The target was a putative signal-transduction protein from Halobacteria, annotated as containing cAMP-binding and CBS domains: MAHILGDVSEVMSSPVITVSPDQSLSTTTQRLLNEEVGSIVVTTETLELEGIVTKTDLLEGYARCETPSEQPISDMMSTSVITIEPDRPLSTAARRLDNNGIKHLVVVSDSVEGILTTTDILNELGPTTKKLIEQVPPTNNKDTD

The starting design was a 68-residue minibinder: SNDDKDYKKSFILKPKDKDAKPVKITIDFDKDDNFTISAEPGKDILKYFSKEAILILYLISLLKKLKQ

The two are predicted to dock like this:
Amino acid sequence: MAHILGDVSEVMSSPVITVSPDQSLSTTTQRLLNEEVGSIVVTTETLELEGIVTKTDLLEGYARCETPSEQPISDMMSTSVITIEPDRPLSTAARRLDNNGIKHLVVVSDSVEGILTTTDILNELGPTTKKLIEQVPPTNNKDTD
Amino acid sequence: SNDDKDYKKSFILKPKDKDAKPVKITIDFDKDDNFTISAEPGKDILKYFSKEAILILYLISLLKKLKQ
């Protein structure tokens, strides 16, 4: 029952796009734009989680920083990263995103394996929802067709 | 703001028929991420939706309010 909609690993984005903590604001921003992602995970060389940086974090960095090529990403990354294991139910992931008011979960086992977004889940579930609603006639306390 | 948030979540289904009353669907998750579904008023609408379908509708509503 818990995995009725599958698990995180089936929907997550992989391979994960990562940078080291000492990477610059400017290089990290260019990486995010080139890869067309909404966030970048900050890791060690062995993919141990250090933090996450979002488009908003990068914009705030540029608004405050005089030398983006010299500003390390560790100065602006979030270190309180909310994670999930790859074998957890997709429903658990969705609830965790909502409960924390966030749009990204970093998928971690022994190391960072991927990233899961609200968009990933919506894209997975959206077509199925439309079909399910169309198949069921309306009901109420009165007679319906 | 904590891990002990209420596992019980509810949402409203509005039928297409304008004479039909809205239905409150409650999904109750346990510690192992299993879930049960109840409806108020009446249980007739649950005959038309599988547990999978109800869960999908719930998750879609949840994530669309995050708008990303």

The site lay between the target's helical residues S91 to N100, T118 to Q135, and I4 and L5 near its N-terminus. The binder laid its second helix along this largely nonpolar surface, while its strands reached the target's R88 and R95. Nothing was measured in a lab, and every structure and effect described here was computed. Each mutant was built on, and compared with, the best design so far, called the reference. Mutations always refer to the binder.

The first mutant combined Y7M and E52K. Y7 had grazed the target's R95, and E52 had rested against its I4 and L5. Computed binding went up, and this became the reference. Both new side chains kept the same partners, so the contacts did not explain the gain, though trading a negative charge for a positive one may have suited this acidic target.

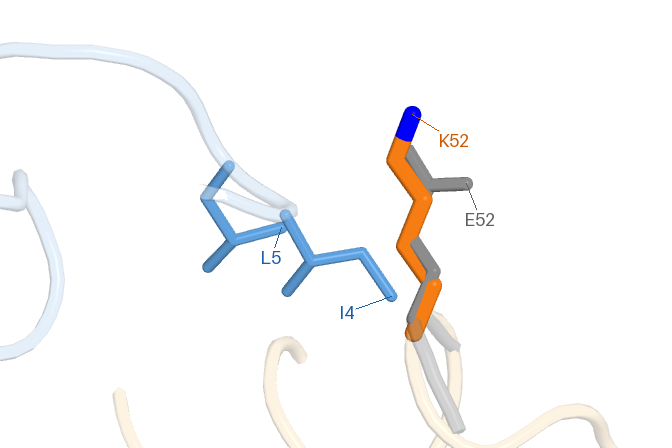
E52K beside the target's I4 and L5, with the old side chain gray, the new one orange and target residues blue. Here and below, any dashes link polar atoms that lie close in one sampled model; some don't hold up in repeat predictions, and the text doesn't count them.

L59T and I60W altered the middle of the second helix, where L59 met the target's S91, A94 and L125, and I60 its L122, L125 and T129. The pair was predicted to be neutral and was not kept. T59 retained only L125, while W60 added the target's G126. A loss at one position may have offset a gain at the other.

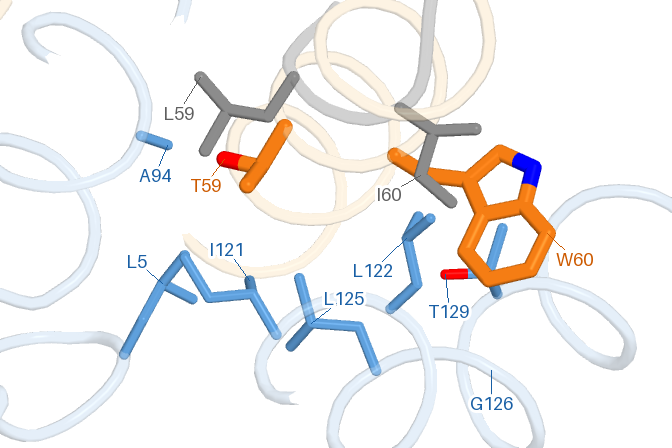
I60W and L59T near the target's A94, L122, L125, G126 and T129.

Next came N34Y, K52M, L55F and L57K. N34 had hydrogen-bonded to the backbone of the target's A2, K52 lay on its I4 and L5, L55 on L5, and L57 on I133. Computed binding fell sharply, and the mutant could not be placed reliably. A bulky ring at 55 or a charge at 57 may have disturbed the nonpolar face.

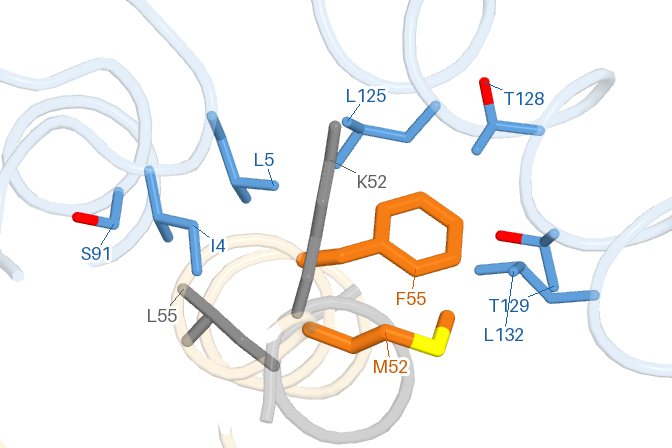
L55F and K52M, overlaid on the reference's pose, near the target's I4 and L5.

L57A shortened the side chain touching the target's I133, and L66Y enlarged the one on its L97 and G101. The predicted effect was neutral, and the reference stayed. A57 touched the target's L132 instead, while Y66 hydrogen-bonded to its D98 and reached K103 and T118. The binder's L63 lost the target's L97, so the new bonds may have only made up for lost packing.

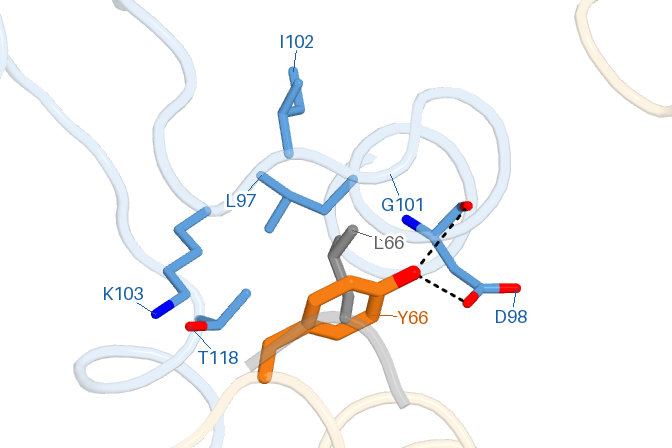
L66Y among the target's L97, D98, G101, K103 and T118.

Another mutant carried F49Y, I56L, L62Y and Q68N. F49 had brushed the target's L132, I56 sat among its L5, L125, T128 and T129, L62 lay on R95 and D98, and Q68 had no lasting partner. The set was predicted to be deleterious. Y49 hydrogen-bonded to the target's Q135 and Y62 to its L97 and I102 backbone, but L56 left both threonines and the binder shifted. The salt bridge from its D33 to the target's R95 broke, suggesting that the new bonds came at the expense of the overall fit.

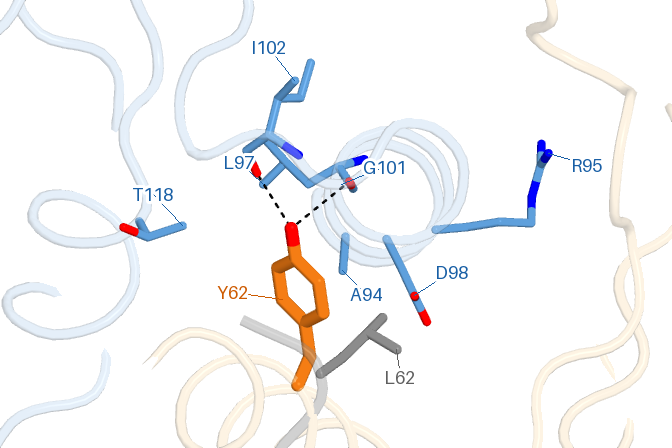
L62Y beside the target's R95, L97, D98 and I102.

N34M, L55D, I56R and L63I were then tried together. N34 bonded to the target's A2 backbone, L55 and I56 shared its L5, and L63 nestled among A94, L97, I121 and L122. Computed binding dropped steeply, with no trustworthy arrangement of the complex. Burying charged groups is costly because they must shed water, which made D55 and R56 the likeliest causes.

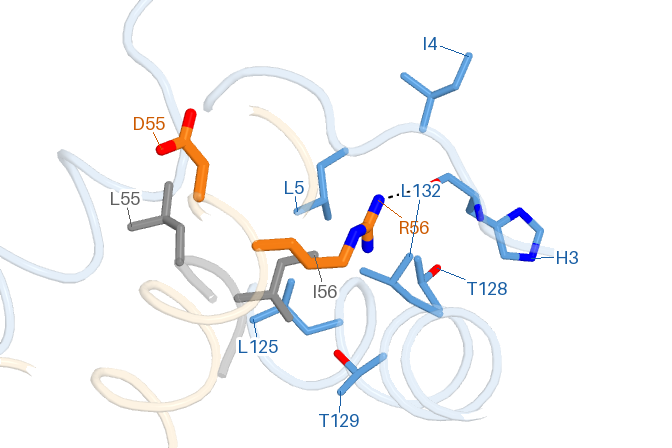
I56R and L55D near the target's I4, L5, L125 and T128.

K16E, Y58F, K65N and K67M changed more peripheral positions. K16 had skimmed the target's E134, K67 lay on its L122, and Y58 and K65 had no regular partners. This combination was predicted to be beneficial, and all four were carried forward. M67 settled on the target's T118, E16 stayed near E134, and the binder's N2 gained hydrogen bonds to the target's T83. An uncharged side chain may have suited the helix end, but no mutation could be credited alone.

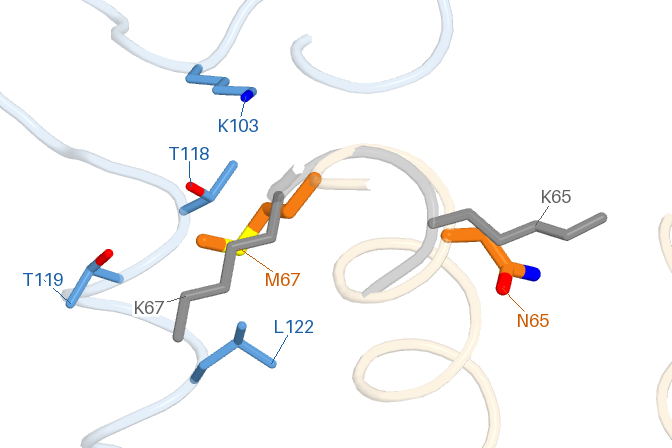
K67M and K65N near the target's K103, T118 and L122.

In the following mutant, K47Q replaced a lysine that just reached the target's N140, and L57I a leucine resting on its I133. Computed binding went down. Q47 found no partner, I57 only grazed I133, and the binder moved. Isoleucine branches closer to the backbone than leucine and may have fitted less well, although the earlier L57A mutant showed that leucine was not indispensable.

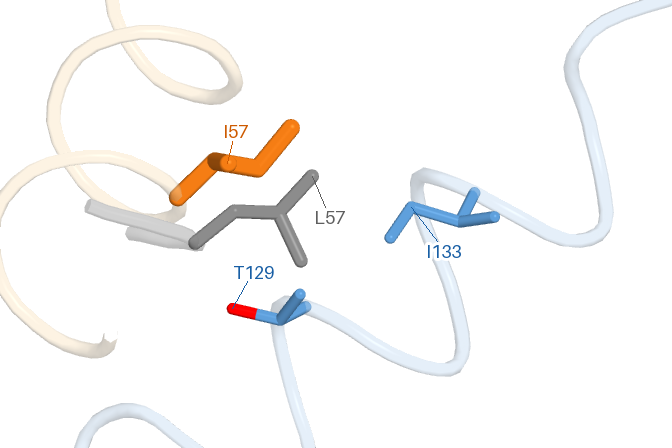
L57I beside the target's T129 and I133.

E16M was paired with L66S. E16 lay at the fringe of the target's I133 and E134, whereas L66 covered its L97, D98 and G101. The prediction was deleterious. M16 made no lasting contact, and S66 only brushed the target's D98 and K103. Serine was probably too small and polar to cover the leucine's patch.

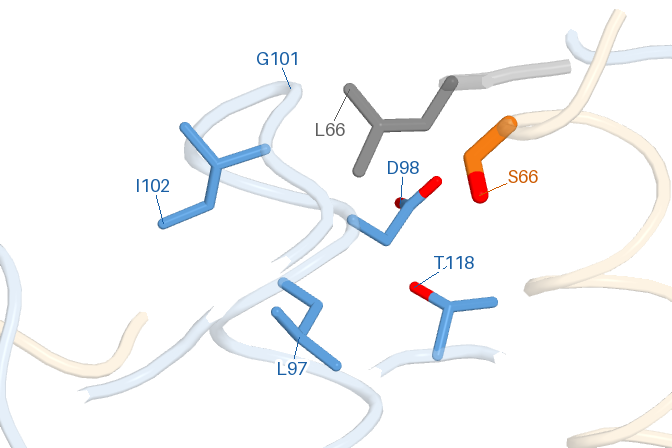
L66S near the target's L97, D98 and G101.

S1E, F49I, L59F and L66A followed. S1 had no settled partner, F49 skimmed the target's L132 and P137, L59 sat on its S91, A94 and L125, and L66 on L97, D98 and G101. Computed binding declined. I49 reached the target's V136 and F59 its L5 and R95, but F59 left L125 and A66 gave up the leucine's whole patch. The binder's K9 also lost its salt bridge to the target's D98. These losses apparently outweighed the additions.

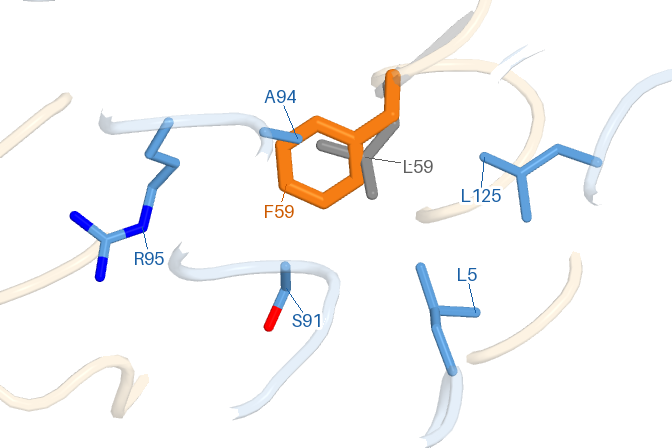
L59F among the target's L5, S91, A94, R95 and L125.

The next set was M7L, F49I, K52G and L66W. M7 lay along the target's R95, F49 near its L132 and P137, K52 on I4 and L5, and L66 on the patch around L97. It was predicted to be strongly deleterious, and no dependable binding position emerged. Glycine removes a side chain's packing and tends to weaken helices, and tryptophan may have been too large, though tyrosine had been accommodated at 66.

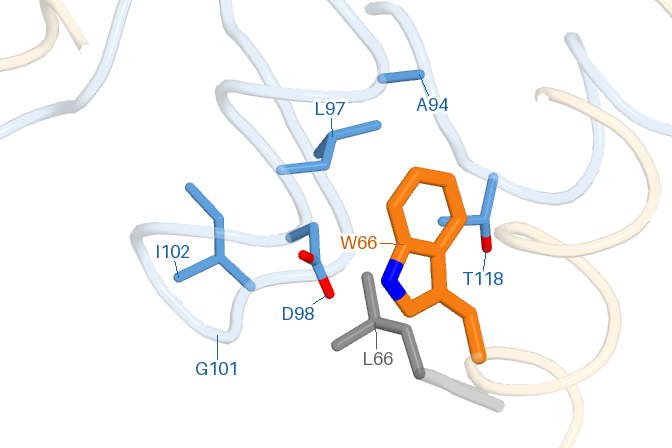
L66W near the target's L97, D98, G101 and T118.

L59F, I60Q, L62V and L66F all fell on the second helix. L59 and I60 shared the target's L125, with I60 also on its L122, while L62 touched R95 and D98, and L66 touched L97, D98 and G101. Computed binding went down, and the binder shifted. Q60 hydrogen-bonded to the backbone of the target's G126 and P127 but left L122, while F59 left L125, V62 left R95 and F66 left L97. Polar bonds and larger rings seemed a poor exchange for the original packing.

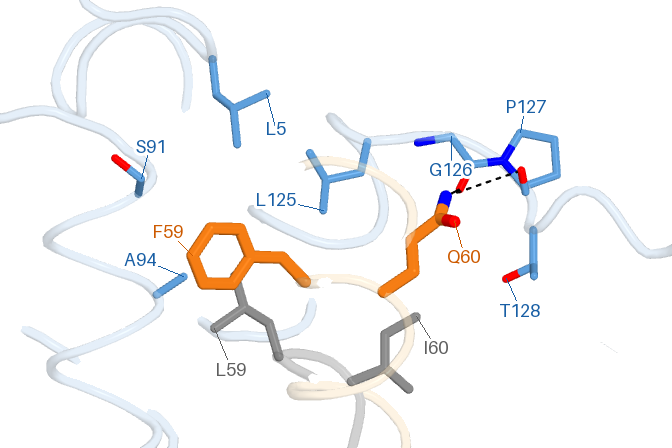
L59F and I60Q near the target's A94, L125, G126 and P127.

A further mutant combined N2L, D32L, K52Q and L63F. N2 had hydrogen-bonded to the target's T83 and R96, D32 had no regular partner, K52 lay on I4 and L5, and L63 sat among A94, L97, I121 and L122. Computed binding plunged, leaving the binder's placement uncertain. Leucine could not make the side-chain hydrogen bonds of N2, and phenylalanine may have overfilled the pocket at 63.

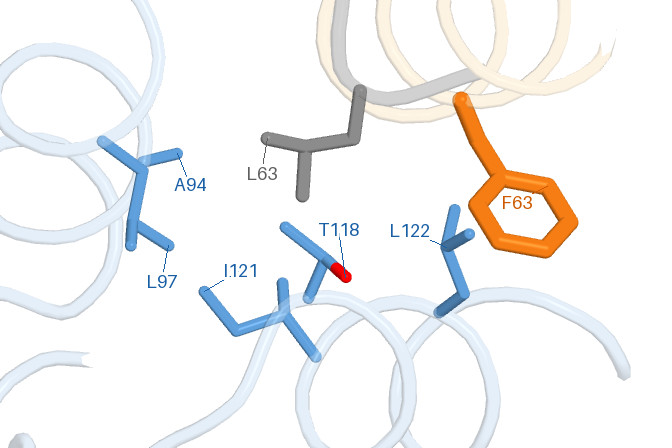
L63F, overlaid on the reference's pose, among the target's A94, L97, I121 and L122.

Y48K removed a ring lying on the target's P137, and L55I reshaped a side chain spanning its I4, L5 and S91. The pair was predicted to be deleterious. K48 only grazed the target's V136, and I55 kept just L5. Aromatic rings pack well against proline, and both mutations plausibly cost nonpolar contact.

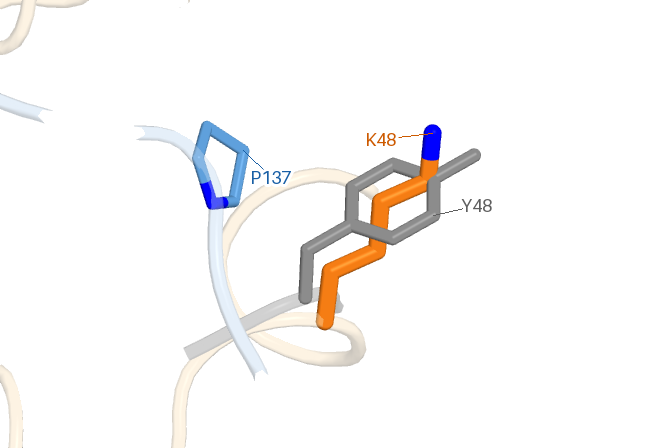
Y48K beside the target's P137.

F49L and I60V each made a nonpolar side chain smaller. F49 had skimmed the target's L132 and P137, and I60 rested on its L122 and L125. Computed binding rose, and this mutant became the reference. L49 settled against the target's V136, V60 added T129, and the binder's L13 and D17 engaged the target's I133 and its P138 and T139, respectively. The binder may have seated better along this edge, though the two mutations were not tested separately.

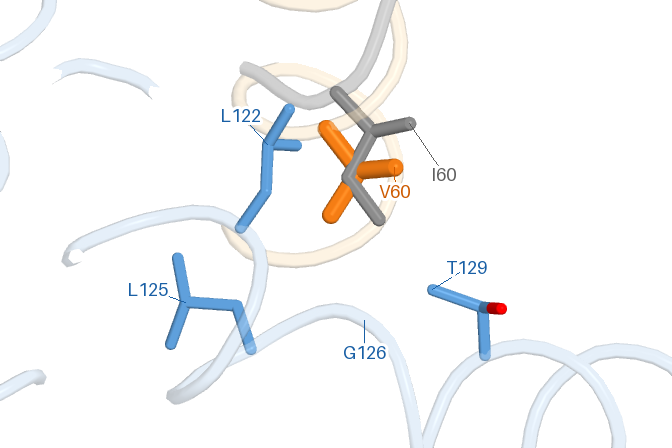
I60V among the target's L122, L125, G126 and T129.

F29Y added a hydroxyl to a ring on the target's R95, and D33E lengthened a side chain that hydrogen-bonded to its S91 and formed a salt bridge with R95. The predicted effect was deleterious. Y29 stayed on R95, but E33 switched to the target's R88, P89 and T92, and the binder's N-terminus lost hydrogen bonds to the target's T83 and N100. The shorter aspartate may have matched the spacing better.

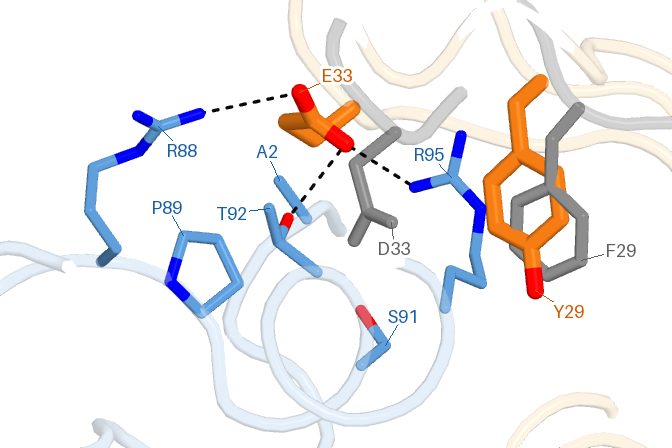
D33E and F29Y near the target's R88, S91, T92 and R95.

S1V and L49G changed two loops. The backbone of S1 had hydrogen-bonded to the target's N100, and L49 lay on its V136. Computed binding went down by a large margin. V1 only brushed the target's I82, G49 touched nothing consistently, and the binder shifted, losing backbone bonds to the target's R95 and R96. Glycine may have both removed packing and loosened the loop before the second helix.

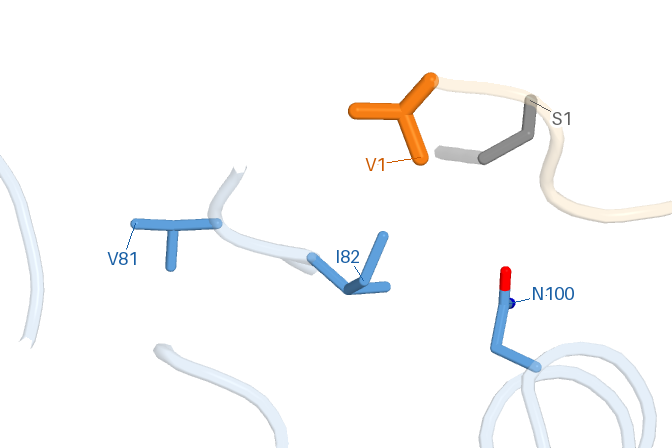
S1V near the target's V81, I82 and N100.

D17E was combined with L66V. D17 touched the target's P138 and hydrogen-bonded to its T139 backbone, while L66 covered L97, D98 and G101. This was predicted to be deleterious. E17 lost the hydrogen bond and V66 kept only D98. As with serine and alanine, a shorter side chain at 66 seemed unable to span the patch.

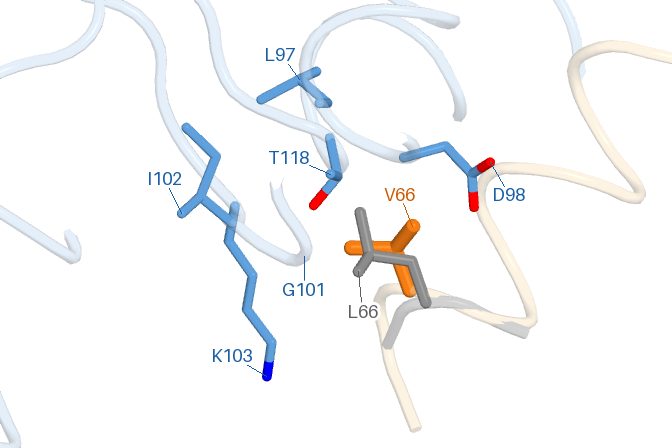
L66V near the target's L97, D98 and G101.

The best design was therefore the F49L and I60V mutant, which also carried Y7M, K16E, E52K, Y58F, K65N and K67M. Its computed binding was far above that of the starting design, and its interface was predicted with confidence. Its sequence was: SNDDKDMKKSFILKPEDKDAKPVKITIDFDKDDNFTISAEPGKDILKYLSKKAILILFLVSLLKNLMQ

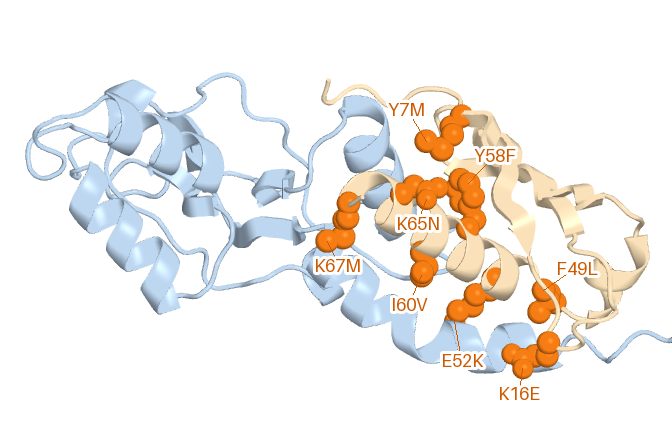
The final complex, with the target pale blue, the binder pale orange and the mutated side chains as orange spheres.

For this target, the predictions favored a helix with a continuous face of medium-sized nonpolar side chains. The binder's L55, I56, L59, V60 and L63 covered the target's I4, L5, A94, I121, L122 and L125. Position 66 did best with enough reach to span the target's L97 to G101, as leucine had. At the other end, a ring at 48 and leucines at 49 and 57 met the target's P137, V136 and I133.

Around that core, the predictions favored well-spaced polar partners: the binder's N2 for the target's T83, D4 for R88 and R96, K9 for D98, D33 for R95, and D17 for the T139 backbone. They disfavored charges at 55 to 57, phenylalanine at 59 or 63, short side chains at 66, glycine at 49 or 52, and hydrogen bonds gained at the cost of packing. Because every mutant carried several mutations, these preferences remained inferences from combinations.